# Mutating a minibinder against a Mesorhizobium AraC/XylS-type protein

The target is an HTH araC/xylS-type domain-containing protein from Mesorhizobium.

Target sequence: MERLFAAHVHMPPVRHYLRIGVAHAKRLIEGTSMPIIDIAMACGFLSPSHFAKCFRTFNGLSPQQCRATTPAWI

Starting minibinder: SNLIIEPDPIGIDYPGLLFAASITDEEGNEYYLDIWDQNGEPIAKFIKESPNKTKSYTEKISEETLEKLKSDEKFLEKFVNELIEKIEQQ

All structures and binding effects described here are predicted by computation, and none is measured.

## The binder loop facing target Pro48

L17E is disfavored by the calculation relative to the starting design. Binder Leu17 rests against target Pro48, and the mutant cannot be placed reliably. A carboxylate probably makes a poor partner for that nonpolar ring.

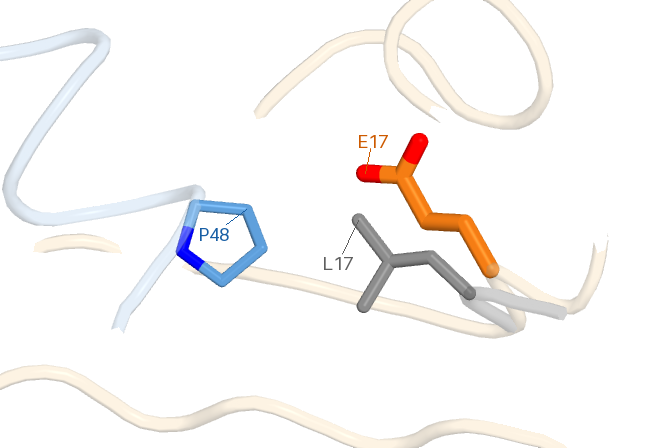
L17E overlaid on the earlier pose beside target Pro48, with the old side chain gray, the new one orange and the target blue. In every panel, a dashed line is a polar contact in that particular model; the description keeps to bonds found in a majority of the models.

Together, I10L, P15V, W36V and P51Y have a negative predicted effect. Originally, binder Ile10 meets target Ala52 and Pro63, while Trp36 on strand 3 covers target Ile37 and Pro48. Valine may leave that hydrophobic patch exposed, but the new pose is uncertain and no mutation is isolated.

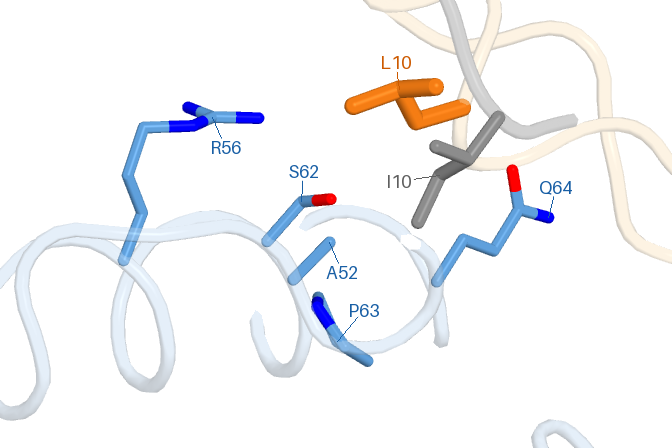
I10L near target Ala52, Arg56 and Pro63.

The mutant carrying D13Y, Y14D, W36Y and D37E is predicted to be damaging. Binder Tyr14 and Trp36 both lie against target Ile37 and Pro48. No dependable pose emerges, though a charge and a smaller ring plausibly cover this surface less well.

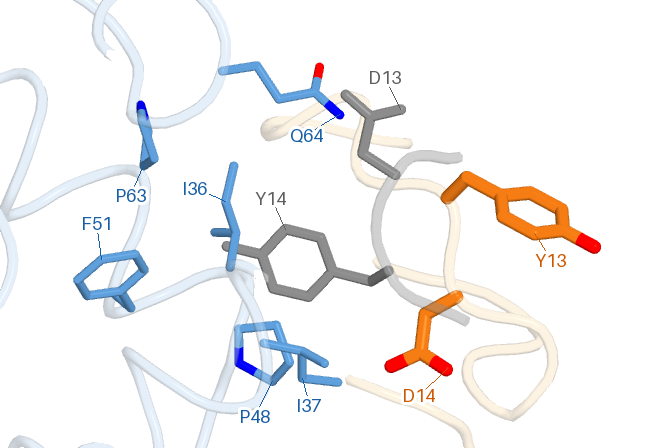
Y14D and D13Y near target Ile37, Pro48 and Gln64.

## The binder sheet and loop around target Ser49 and Lys53

S22A, on strand 2, is disfavored. Binder Ser22 only grazes target Lys53, and the alanine mutant has no reliable placement. The hydroxyl may matter, but so faint a contact does not explain the result.

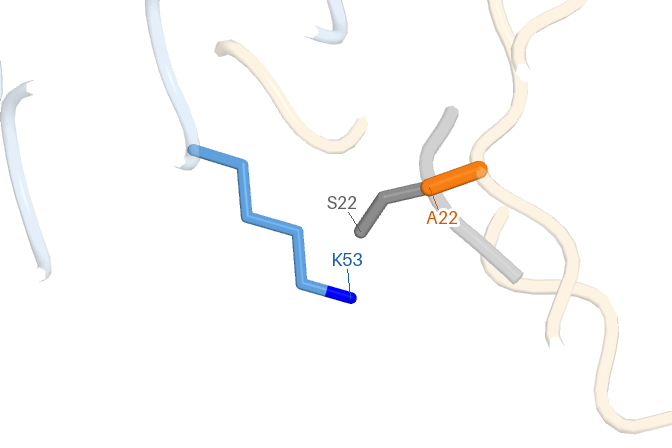
S22A beside target Lys53.

For T24R with D34A, the predicted effect is negative. Binder Asp34, on strand 3, hydrogen-bonds to target Ser47 and Ser49, including the Ser49 backbone, which an alanine side chain cannot do. Binder Arg24 might also repel nearby target Lys53, although the new geometry is unresolved.

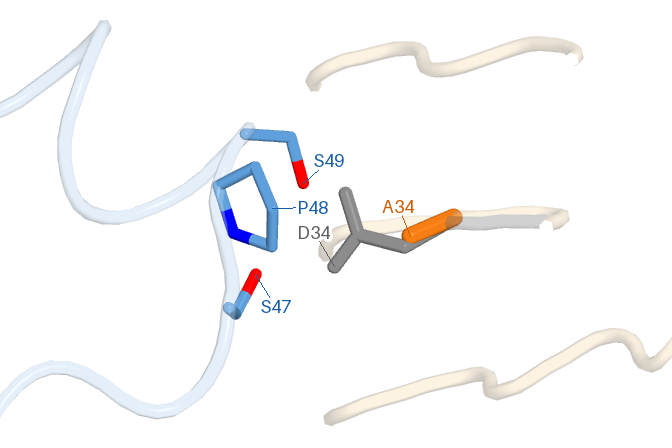
D34A overlaid on the earlier pose, with target Ser47, Pro48 and Ser49.

Combining Y14F, P15L, L17I and A21I is disfavored by the calculation. Binder positions 14 and 17, both against target Pro48 beforehand, remain hydrophobic. Altered loop shape or crowding of target Ser49 by binder Ile21 could be responsible, but there is no trustworthy pose to tell.

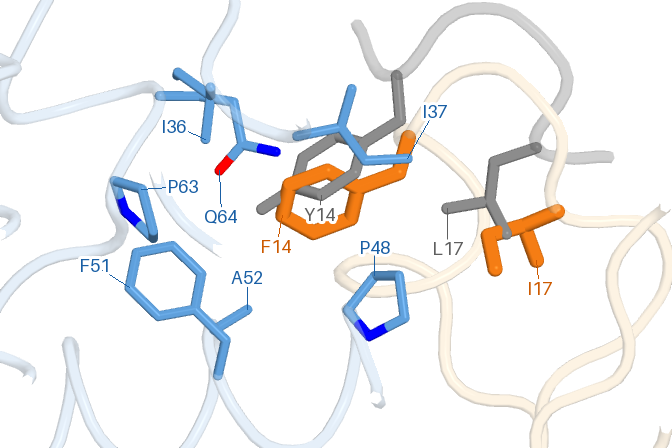
Y14F and L17I near target Ile36, Ile37 and Pro48.

Y32R with L33P is predicted to be damaging, so the starting design remains the incumbent. Binder Tyr32 lies across target Ser49, His50 and Lys53. The mutant's placement is uncertain: arginine may repel the lysine, and proline may distort strand 3.

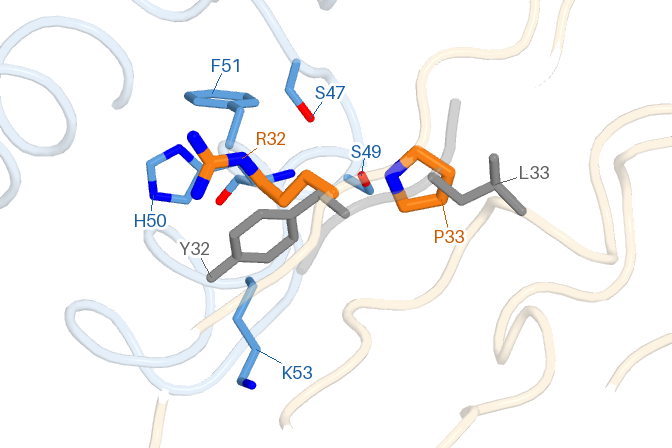
Y32R and L33P overlaid on the earlier pose, with target Ser49, His50 and Lys53.

## Around target His50

E49M, on strand 4, is favored by the calculation and becomes the incumbent. Binder Glu49 and its replacement both sit against target His50. With the partner unchanged, the likely advantage is an uncharged side chain that is easier to shield from water.

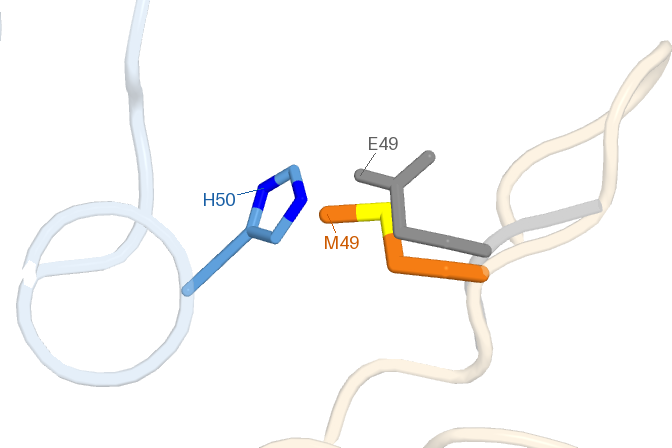
E49M beside target His50.

Adding D8G and Y32R has a strongly negative predicted effect. Binder Asp8 only brushes target Ala52, whereas binder Tyr32 spans target Ser49, His50 and Lys53. No reliable pose results. Losing the ring is again suspect, though glycine may also loosen the loop.

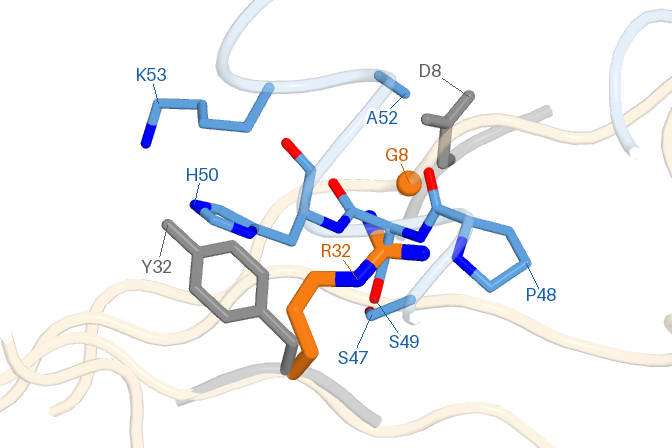
Y32R and D8G overlaid on the earlier pose, with target Ser49, His50, Ala52 and Lys53.

The combination E6S, D8S, A21T and M49N is disfavored. Binder Glu6, on strand 1, had a salt bridge to target Lys53 that serine loses, and binder position 49 shifts from target His50 to Leu46. Binder Asp34 also leaves target Pro48. New contacts, from the binder's Gly11 backbone to target Gln64 and from binder Ile47 to target Leu46, apparently do not compensate.

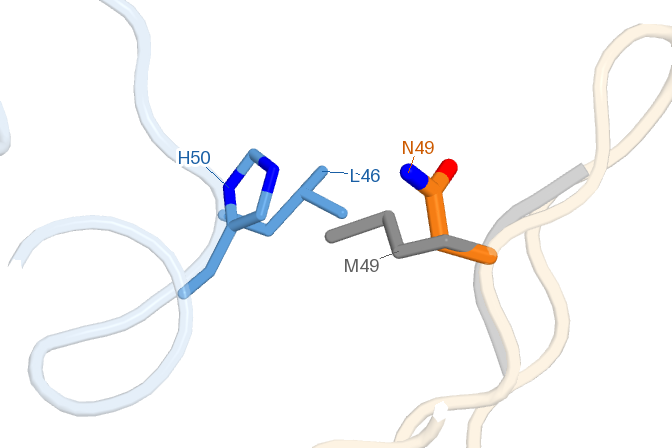
M49N with target Leu46 and His50.

I10K, D13K, A21P and D34S together are predicted to be highly damaging. Serine probably cannot reproduce the hydrogen bonds from binder Asp34 to target Ser47 and Ser49, and proline may disrupt strand 2. Without a credible pose, neither effect can be separated from the added lysines.

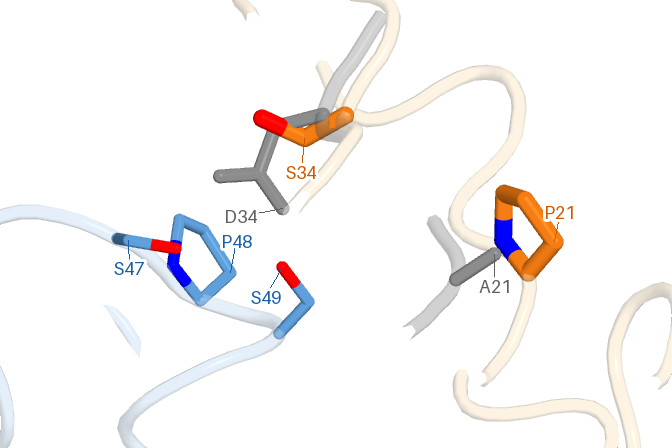
D34S and A21P overlaid on the earlier pose, with target Ser47, Pro48 and Ser49.

## Target Arg56 and the surface toward Ile37

D8E with S56R is strongly favored, and both mutations pass into the incumbent. Where binder Asp8 merely skimmed target Ala52, Glu8 settles against it and forms a salt bridge with target Arg56. The binder's own new Arg56, on strand 5, just reaches target Leu46, where serine had no steady contact. Binder Pro9 also gains contact with target Ser62, and binder Asp13 makes backbone-to-backbone hydrogen bonds with target Ile36 and Ile37. Glutamate's extra reach plausibly anchors the loop, but neither mutation is tested alone.

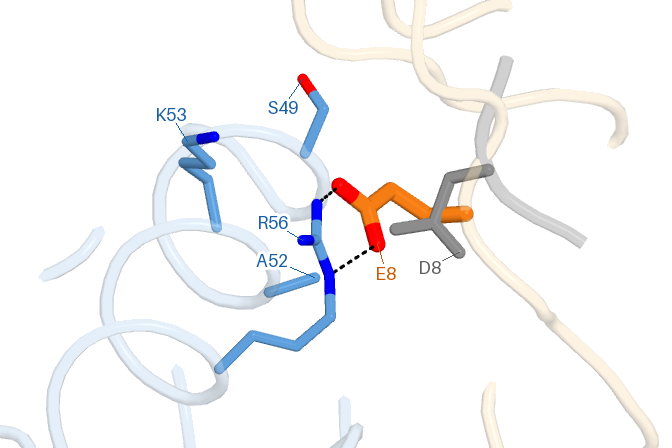
D8E with target Ala52, Lys53 and Arg56.

For E6G, P9K, D13L and Y32F, the predicted effect is strongly negative. These remove the charges behind the salt bridges from binder Glu6 to target Lys53 and Arg56, and from binder Asp13 to target Arg67. The new pose is unresolved, but losing acids while adding lysine probably suits this basic surface poorly.

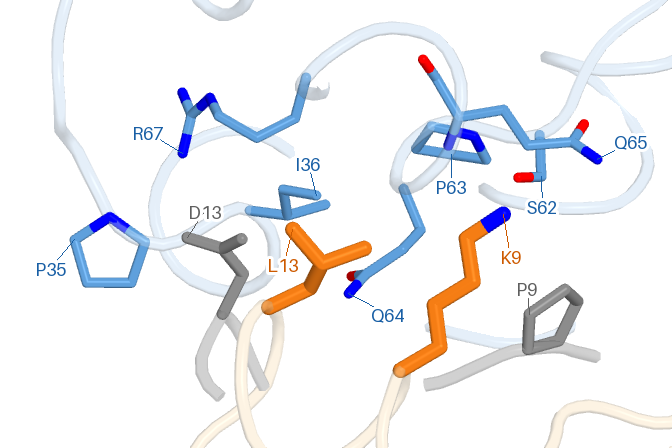
D13L and P9K overlaid on the earlier pose, with target Ile36, Ser62 and Arg67.

A21Y paired with Y32S is heavily disfavored. Serine cannot span target Ser49, His50 and Lys53 as binder Tyr32 does. A ring at binder position 21, where alanine lightly meets target Ser49, may crowd the interface, though the mutant cannot be positioned with confidence.

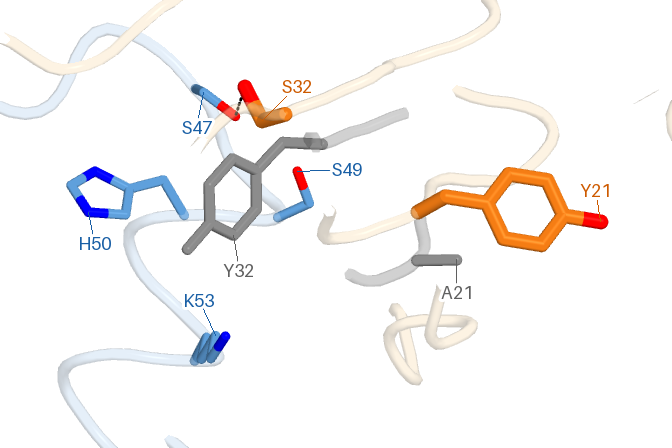
Y32S and A21Y near target Ser49, His50 and Lys53.

The mutant with E6A, D13W, L17M and A21G is predicted to be severely damaging. It again removes the salt-bridging binder acids Glu6 and Asp13, and replaces the leucine against target Pro48. Lost charge pairing is a reasonable inference, with no dependable structure to support it.

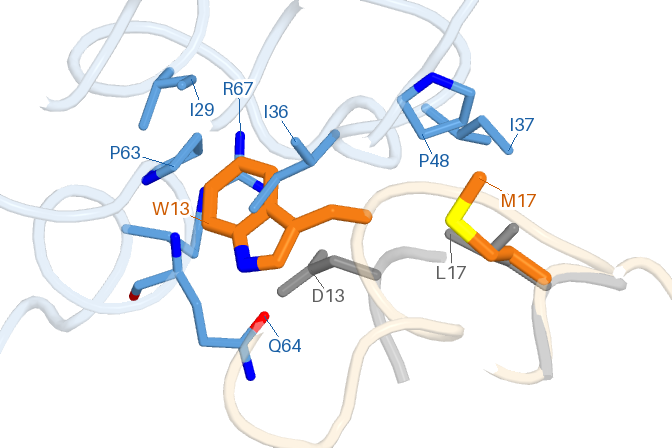
D13W and L17M overlaid on the earlier pose, with target Ile36, Pro48 and Arg67.

P15L, L17F, A21R and L33K are, as a group, strongly disfavored. Binder Ala21 and Leu33 have only glancing contact with target Ser49, so long charged replacements may instead upset the binder's fold. Phenylalanine could also fit target Pro48 less well than leucine. The mutant's contacts remain uncertain.

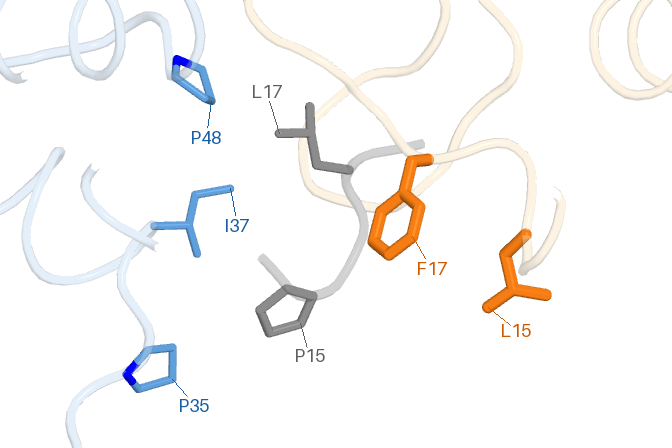
L17F and P15L overlaid on the earlier pose, with target Pro35, Ile37 and Pro48.

## Target Leu46, Ser62 and the helix between them

P9E, I10V, I47L and M49L together are predicted to be advantageous, and all join the incumbent. Binder Glu9 hydrogen-bonds to target Ser62, which proline simply leaned on, and lies against target Gln64; binder Val10 has no steady contact. On strand 4, Leu47 and Leu49 converge on target Leu46, replacing a faint contact with target Ser47 and a firmer one with His50.

Binder Tyr14 gains target Ile37, and binder Asp13 gains target Gln64 while losing its salt bridge to Arg67 and its backbone bond to Ile36. Binder Asp34 parts from target Pro48. The leucine cluster and new hydrogen bond may outweigh these losses, but no single mutation can be credited.

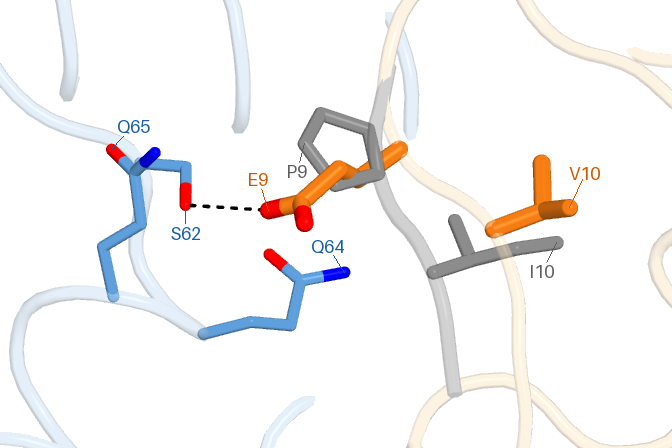
P9E and I10V with target Ser62, Gln64 and Gln65.

Y32L alone has a strongly negative predicted effect. Leucine keeps contact with target Ser49 and His50 but no longer reaches Lys53. Elsewhere, binder Glu6 loses its salt bridge to that lysine, binder Glu9 its hydrogen bond to target Ser62, and binder Leu49 its contact with target Leu46. Tyrosine therefore seems to support the wider interface, consistent with every other mutant at this position.

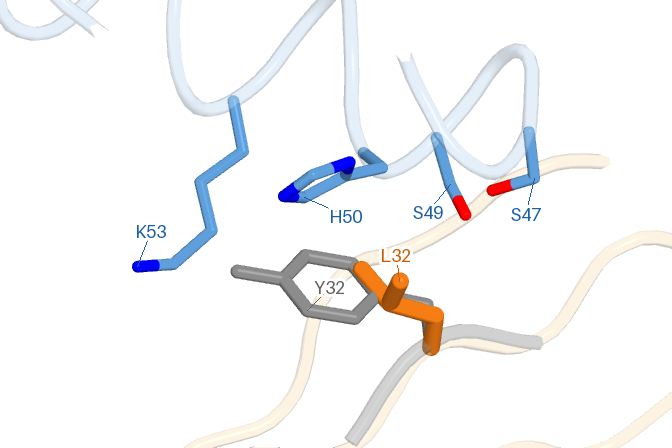
Y32L with target Ser49, His50 and Lys53.

## The whole interface

The best design carries D8E, P9E, I10V, I47L, E49L and S56R. It is strongly favored over the start by the calculation, and its interface is predicted with confidence.

Final sequence: SNLIIEPEEVGIDYPGLLFAASITDEEGNEYYLDIWDQNGEPIAKFLKLSPNKTKRYTEKISEETLEKLKSDEKFLEKFVNELIEKIEQQ

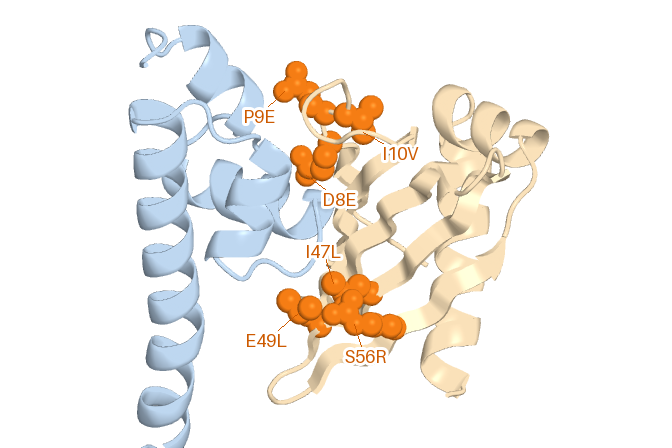
The final complex, with the target pale blue, the binder pale orange and side chains that differ from the start as orange spheres.

At the center, the predictions favor binder Tyr32 across target Ser49, His50 and Lys53, with binder Asp34 hydrogen-bonding to target Ser47 and Ser49, and binder Ser22 beside the lysine. On either side they favor hydrophobic cover: binder Tyr14, Leu17 and Trp36 over the patch formed by target Ile37 and Pro48, and leucines at binder positions 47 and 49 against target Leu46.

Along the polar edge, they favor glutamates at binder positions 6 and 8 for the basic target pair Lys53 and Arg56, a hydrogen-bonding side chain at 9 for target Ser62, and a loop that holds the binder's Asp13 backbone against target Ile37.

They argue against replacing binder Tyr32 or Ser22, or putting an acid at 17. With less certainty, because these mutations come in groups, they also disfavor removing the binder's acids at 6, 13 and 34, shrinking Trp36, replacing Ala21 and putting proline in the strands.